Mutating a nanobody against Staphylococcus pettenkoferi EsaB

The target, the type VII secretion protein EsaB or a domain of it: MINHKKVSIDFTNYGHDIYDLVIPLSITLKKLISLVIEDLELTIYILPNKAEILGKNILINENEYLSDTQIANGDIIKFI

The starting nanobody: EVQLVESGGGLVQAGGSLRLSCAASGSISSDDAMGWYRQAPGKQRVVVASIRRPIFRIYSNSVKGRFTISRDNAKNTVYLQMNSLKPEDTAVYYCWLLDPGKNRYWGQGTQVTVSS

Predicted complex (target, then binder):
């Protein structure tokens, strides 16, 4: 059974926008960041290496698999 | 070598819907990312949506909740279902493909015009 979540990601600390995603949880945060940057052709000078789930005070480090986190549908994941 | 052919564009009133299609041919891999960007007159192109396998979809904020990207891998075809269209969605829509070697291809585009 493939577990997917519908989330928003917030790249505003890096001069970009908020994007809506449907993502698998079987990837790391680092892989998520790289795919978003590549697919959207984002210009980023320093890659984010952690994120916060807004409203939940939860940090996710780049090497964590998303399946090991408390990400839920509707969460906003902000890169810090 | 990849060729992309878009279809489904046209003139529609605000609030209406359109479904764009893009058929890919040539050296196609299941690991390719596909998607859409759009370019309005006098503006830079912007990526609207992308899709990868396994299911990984990205949407720009400007189309939140209104557009849905999908892919039929057996036909090497990507679709963009556009609902609740607004005049600001007026643009030439280009299908794109990004291969595992990071080469990006795009088609000739299909015009979408949304009137009030």
């Amino acid at each position: 059974m493939i577990n997917h979540k519908k989330v928003s990601i917030d790249f505003t600390n890096y001069g970009h926008d908020i994007y809506d995603l449907v993502i698998p949880l079987s990837i790391t945060l680092k892989k998520l960041i790289s795919l978003v940057i590549e697919d959207l052709e984002l210009t980023i000078y320093i890659l984010p290496n952690k994120a916060e789930i807004l409203g939940k005070n939860i940090l996710i480090n780049e090497n964590e698999y998303l399946s090991d986190t408390q990400i839920a549908n509707g969460d906003i994941i902000k890169f810090i | 070598e990849v060729q992309l052919v878009e279809s489904g564009g046209g003139l529609v009133q605000a609030g209406g819907s359109l479904r764009l299609s893009c058929a890919a041919s040539g050296s196609i891999s299941s690991d390719d990312a596909m998607g859409w960007y759009r370019q309005a007159p006098g503006k830079q192109r912007v990526v609207v949506a992308s899709i990868r396998r396994p299911i990984f979809r990205i949407y720009s904020n400007s189309v939140k909740g209104r557009f849905t990207i999908s892919r039929d891998n057996a036909k090497n075809t990507v679709y963009l279902q556009m609902n609740s269209l607004k005049p600001e969605d007026t643009a030439v829509y280009y299908c794109w493909l990004l291969d595992p070697g990071k080469n990006r291809y795009w088609g000739q585009g299909t015009q979408v015009t949304v009137s009030s």

The site on EsaB has a strand side, I18 to P24, with H4 nearby, and a helical side, where hydrophobic L32, L35, V36 and L40 accompany acidic E38 and D39. E41 follows in a loop. The nanobody meets both sides with CDR2, while CDR3 lies by the acidic residues and the framework adds contacts around them.

Nothing here is measured: structures and binding effects alike are computed predictions. Numbering is sequential along each chain, not by an antibody scheme. All mutations are in the binder, and each step builds on, and is compared with, the best design so far, the incumbent.

1. Once R52G is introduced, the nanobody is predicted to become a much weaker binder. In CDR2, R52 lies against target L35 and D39 and forms salt bridges with E38 and D39. Glycine makes no lasting contact, and a new one between binder I58 and target D39 does not compensate. The acidic patch probably needs its positive partner. The starting design stays.

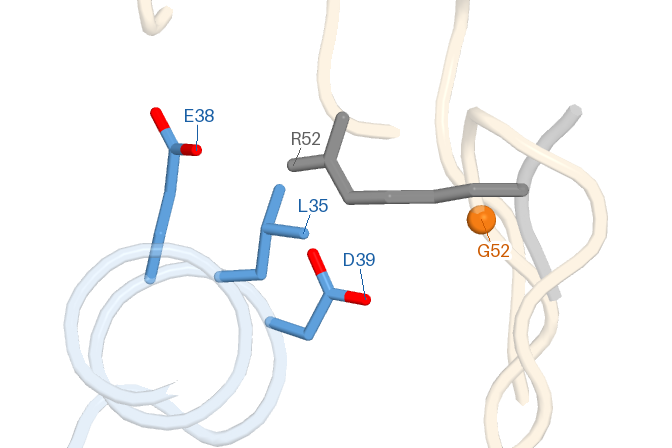
R52G beside target L35, E38 and D39, with the old side chain gray, the new one orange and the target's residues blue. Throughout, dashed lines are the polar contacts of just the one model drawn; some don't hold up in repeat predictions, and the text doesn't count them.

2. R57Q with Y59F likely makes the binder tighter, by prediction, and the pair becomes the incumbent. Before and after, these CDR2 positions hydrogen-bond backbone to backbone with the target strand, 57 to V22 and 59 to D20. Binder I58 now also reaches target Y19. Shedding a charge and a hydroxyl may let the strands settle together, but neither mutation can be credited alone.

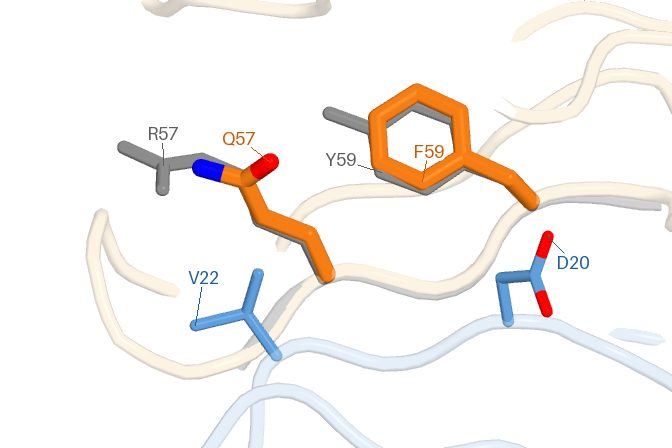
R57Q and Y59F with target D20 and V22.

3. With F59V, computed engagement of the target wanes sharply. Valine keeps the backbone bond to target D20. However, framework N61 loses its hydrogen bond to D20, and binder R104 loses its bond to the backbone of target D39, although binder S50 gains one to D39. The ring perhaps supports the surrounding geometry in a way a small branched side chain cannot. F59 stays.

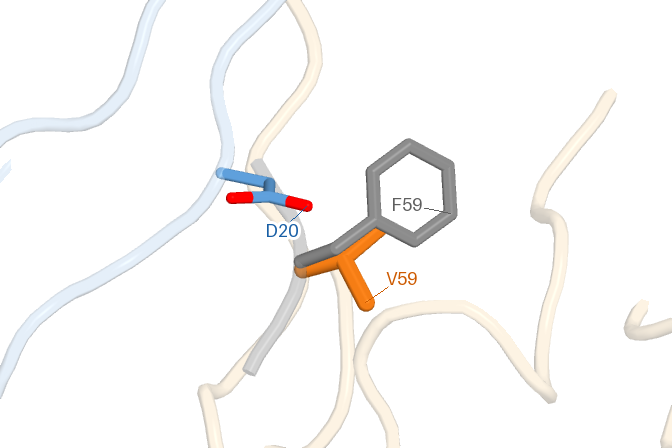
F59V with target D20.

4. Taken alone, the I55F variant may well bind more tightly than the incumbent in the model, and it is carried forward. This CDR2 isoleucine touches target H4 and P24, whereas phenylalanine touches only H4. Next door, binder F56 gains a backbone hydrogen bond with target V22, so the benefit may come from how the loop sits against the strand.

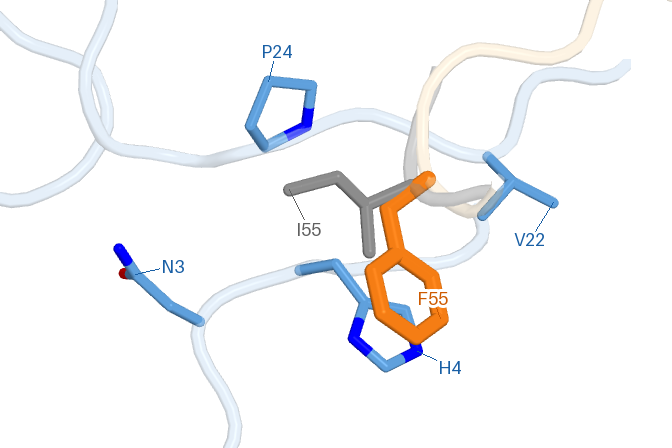
I55F among target N3, H4, V22 and P24.

5. Here is the call for D31I with F55T: predicted binding is up, and both are kept. Position 31, in CDR1, has no persistent target contact as either residue. Threonine 55 still meets target H4, so that contact needs no ring. Binder F56 trades its backbone bond to target V22 for contact with V36. Better seating of F56 or one less negative charge near an acidic target could help, but the mutations are not separated.

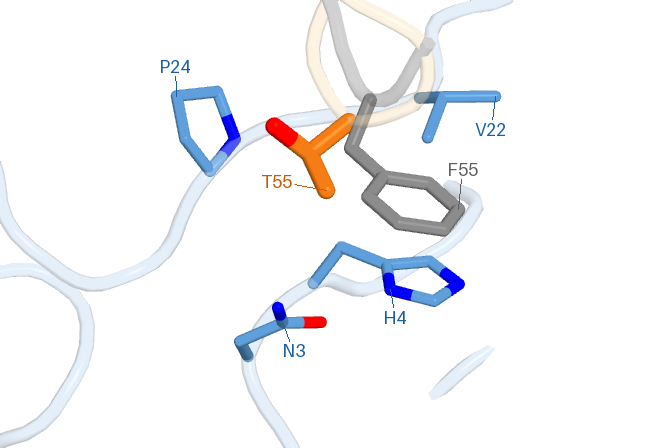
F55T among target N3, H4, V22 and P24.

6. Once F56M is introduced, the modelled binder becomes weaker. The CDR2 phenylalanine spans target P24, L32, L35 and V36, and methionine reaches all but V36. Binder T55 also slips off target H4, R52 no longer rests against D39, and framework Y37 loses its hydrogen bond to E41. A broad, rigid ring seems to fill this hydrophobic patch better than a flexible chain. F56 stays.

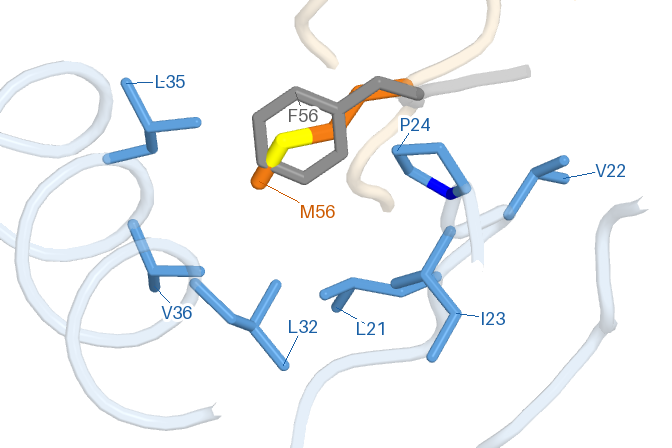
F56M with target P24, L32, L35, V36 and neighboring strand residues.

7. T55N with I58L is predicted to make the binder looser, and neither is kept. Asparagine 55 retains target H4 and adds P24. Leucine 58, also in CDR2, keeps target L21, V36 and L40 but gives up Y19. Isoleucine's branching may fit better between strand and helix, though the asparagine could share the blame.

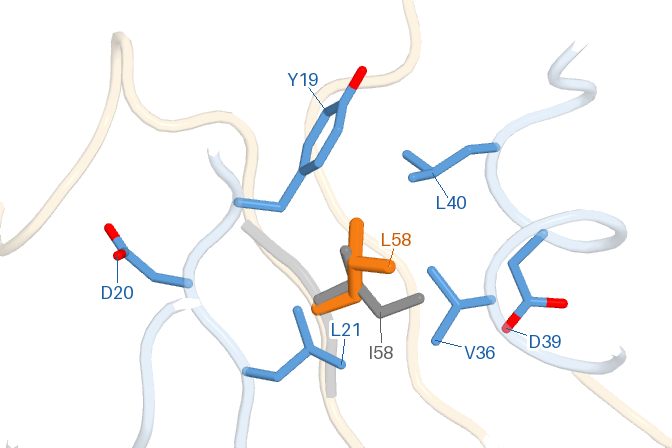
I58L with target Y19, L21, V36 and L40.

8. With P54R, predicted engagement falls steeply. The CDR2 proline only grazes target V22, and arginine finds no stable partner. Binder F56 shifts, gaining target I23 and losing V36. Direct contacts explain little here; proline's constrained backbone may hold the loop in the shape that presents F56. P54 stays.

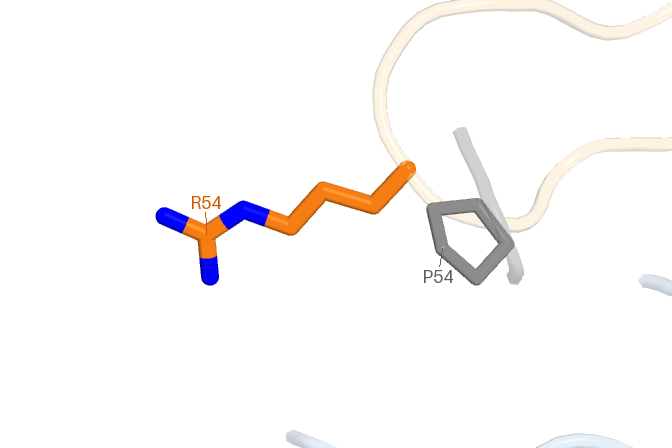
P54R, with the old binder laid onto the new pose and no target residue close enough to draw.

9. Taken alone, the R104Y variant is expected to bind far less tightly, and it is dropped. In CDR3, R104 forms a salt bridge with target E41 and hydrogen-bonds to the backbone of E38 and D39, chemistry well suited to the carbonyl-rich end of a helix. With tyrosine the pose shifts: it hydrogen-bonds to target D10 and leans against L54 and I76. Binder Y37, F56 and I58 lose target E41, V36 and Y19, respectively.

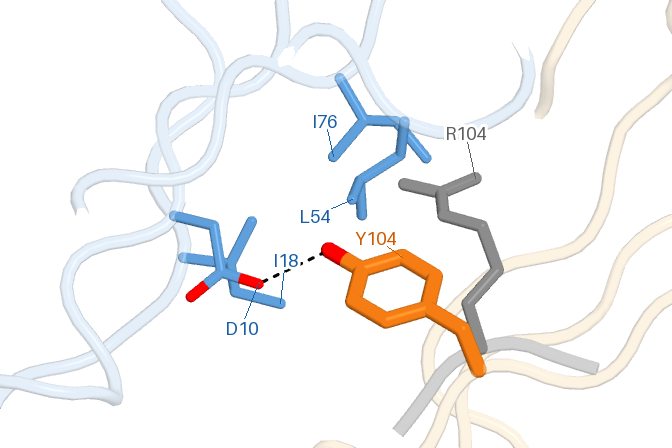
R104Y with target D10, I18, L54 and I76, the old binder laid onto the new pose.

10. For S50I, the call is that predicted binding is about flat. The CDR2 serine just brushes target D39 and L40, while isoleucine rests against D39. Binder Y37 switches its hydrogen bond from target E41 to the D39 backbone, and binder R104 loses its own bond there. Gains and losses appear to cancel, and the incumbent keeps S50.

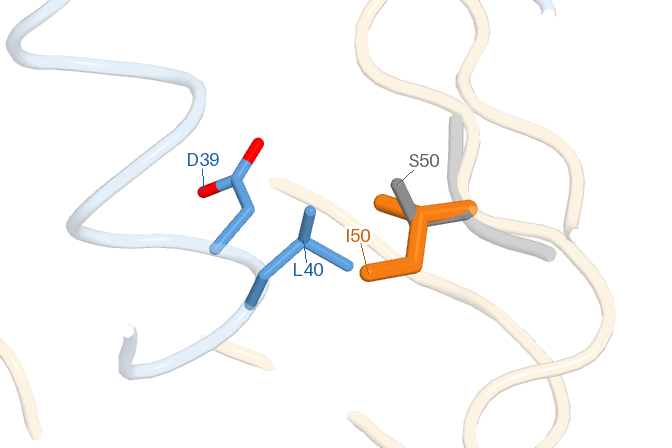
S50I with target D39 and L40.

11. Once Q57E is introduced, the nanobody becomes a weaker binder in the prediction. Glutamate preserves the backbone bond and the packing with target V22. There are even additions, including a hydrogen bond from binder T55 to target H4 and a salt bridge from binder K102 to target E38. The contacts do not explain the loss, though negative charge may be unwelcome on an acidic target. Q57 stays.

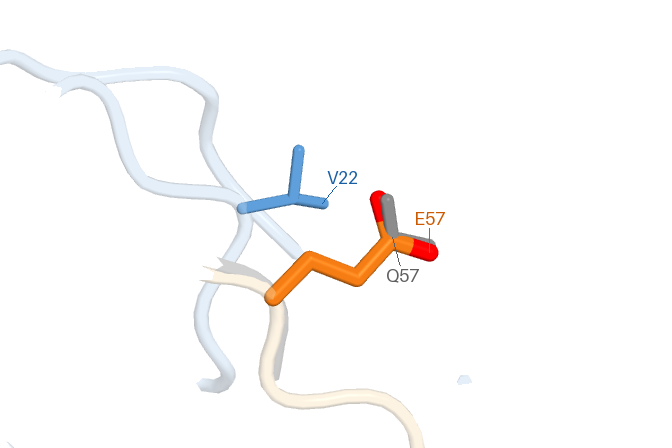
Q57E with target V22.

12. S50I with R52S likely makes the binder far looser, as computed, and is discarded. The model cannot place this variant reliably, so there are no new contacts to read. Since S50I alone is roughly neutral, suspicion falls on serine 52, which is too short and lacks the charge to replace arginine's bridges to target E38 and D39.

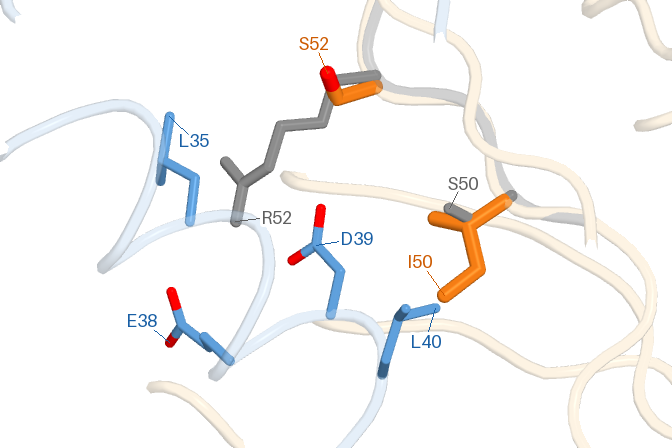
R52S and S50I laid onto the earlier design's pose, with target L35, E38, D39 and L40.

13. With Q57I, modelled engagement wanes. Isoleucine keeps the same contacts with target V22, but its binder neighbors suffer: F56 loses target V36 and I58 loses Y19. New contacts from binder S50 to target D39 and K102 to E38 do not make up for it. Branching close to the backbone may disturb the neighbors' fit. Q57 stays.

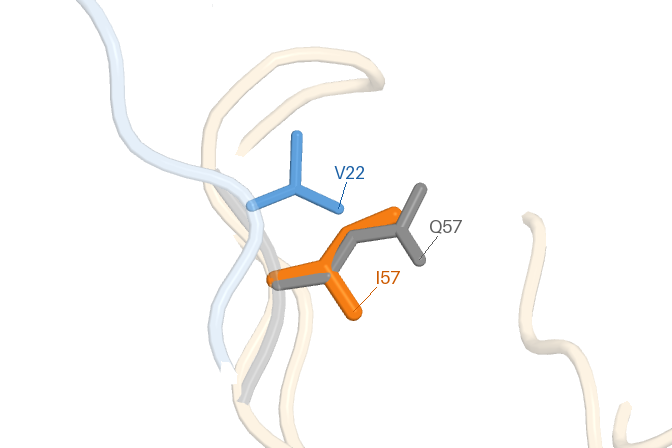
Q57I with target V22.

14. By itself, I58Y is predicted to bind much less tightly than the incumbent. Tyrosine keeps target L21, V36 and L40 and adds a hydrogen bond to D39, but loses Y19. Binder F56 moves from target V36 toward I27, N61 loses D20, and W96 of CDR3 loses D39. The ring is probably too bulky for this space. I58 stays.

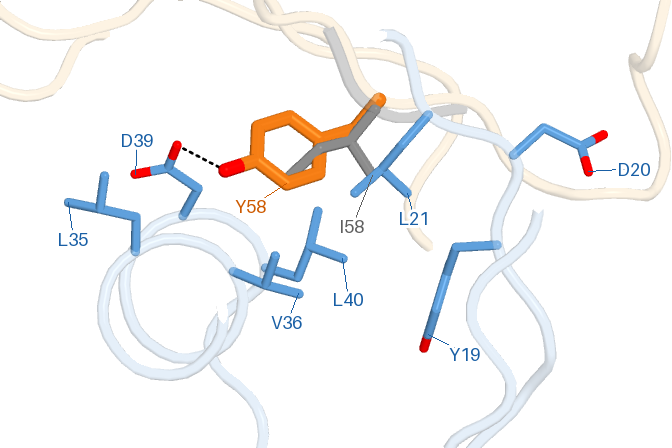
I58Y with target Y19, L21, V36, D39 and L40.

15. The call for R104N is that computed binding is far down. No dependable pose emerges. Asparagine can donate hydrogen bonds, but it lacks the reach and charge with which arginine spans the target's E38 and D39 backbone and E41. Together with the tyrosine result, this suggests that R104 anchors the pose, and it stays.

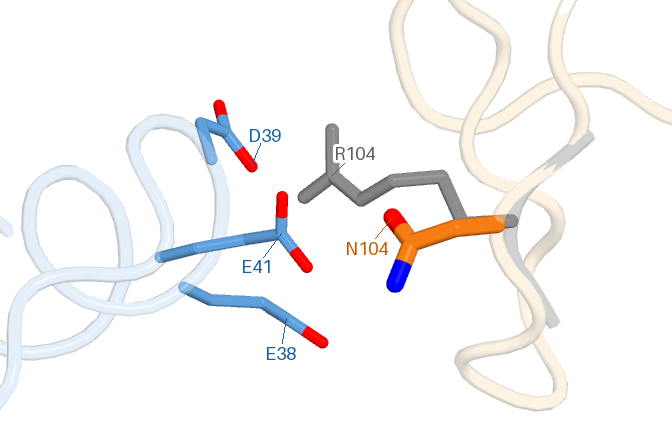
R104N laid onto the earlier design's pose, with target E38, D39 and E41.

16. Once R52Y is introduced, predicted binding becomes much weaker. Tyrosine touches and hydrogen-bonds to target D39, but the salt bridges and the L35 contact are gone. Binder S50 and I58 also engage D39, while Y37, F56 and I58 lose target E41, V36 and Y19. Neutral hydrogen bonds seem a poor substitute for ion pairs here. R52 stays.

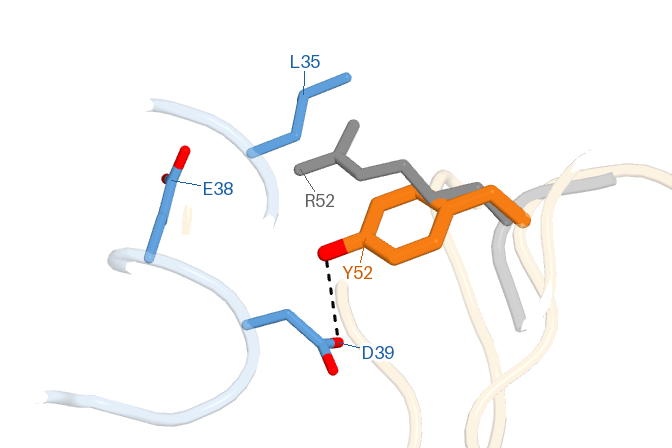
R52Y with target L35, E38 and D39.

17. R52H with I58A likely leaves the modelled binder far looser, and the incumbent stands. Histidine keeps only target L35, and alanine only L40. Binder K102 picks up a salt bridge to target E38, but R104 loses the D39 backbone. Charge pairing and hydrophobic filling shrink together, so the cost cannot be apportioned.

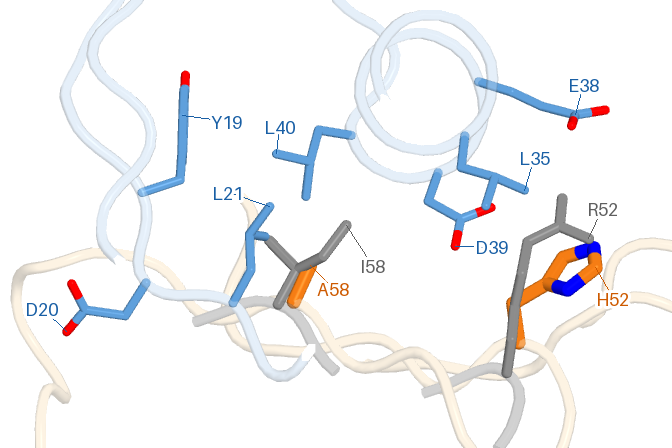
I58A and R52H with target Y19, L21, L35, E38, D39 and L40.

18. With R52E and L98A, predicted engagement drops heavily, and both are rejected. The variant has no trustworthy pose. In the incumbent's arrangement, glutamate 52 would face the like charges of target E38 and D39, while alanine would shorten the CDR3 leucine that lies against E38. Repulsion is a plausible cause, but the part played by L98A is unknown.

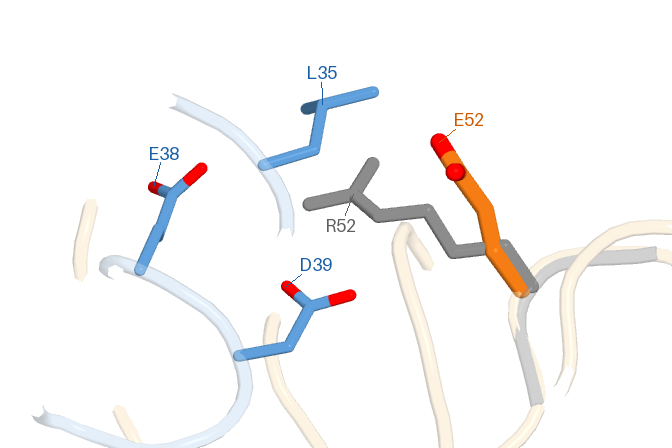
R52E laid onto the earlier design's pose, with target L35, E38 and D39.

19. The variant with F56I and F59Y may well bind far less tightly, the model indicates, and it is not kept. Isoleucine 56 holds target P24 but loses L32, L35 and V36. Tyrosine 59 keeps the backbone bond to target D20 and also rests against it, while binder N61 loses D20. Lost helix contact fits the methionine result, although the restored tyrosine may contribute.

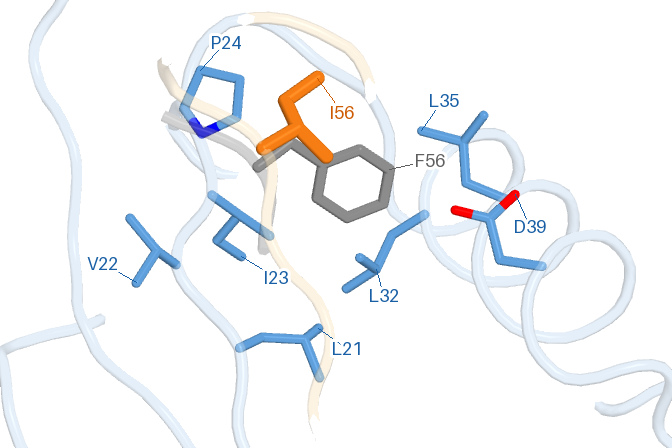
F56I with target P24, L32, L35 and neighboring residues.

The best design is the one from step 5, carrying D31I, I55T, R57Q and Y59F. It has a confidently modelled interface and is predicted to bind far better than the start.

Its sequence: EVQLVESGGGLVQAGGSLRLSCAASGSISSIDAMGWYRQAPGKQRVVVASIRRPTFQIFSNSVKGRFTISRDNAKNTVYLQMNSLKPEDTAVYYCWLLDPGKNRYWGQGTQVTVSS

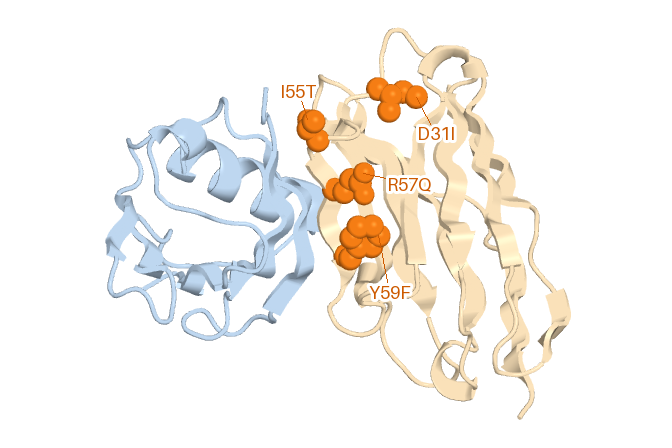
The final complex, with the target pale blue, the binder pale orange and side chains that differ from the start as orange spheres.

For this target, the predictions favor long, positive side chains at the acidic end of the helix: binder R52 against target E38 and D39, and binder R104 against their backbone and E41. Every variant lacking either arginine fares far worse. Between helix and strand they favor hydrophobic residues of the right shape, with binder F56 covering target P24, L32, L35 and V36, and binder I58 fitting among Y19, L21, V36 and L40.

Along the strand, they favor backbone pairing from binder 57 and 59 to target V22 and D20, with neutral glutamine at 57, an aromatic ring at 59 and proline retained at 54. Binder positions 50 and 55 appear more permissive. The changes to avoid are removing either arginine, replacing the ring at 56 or 59 with an aliphatic chain, crowding 58, and putting glutamate or isoleucine at 57. A new contact is no guarantee of predicted gain, especially when those main interactions are disturbed to make it.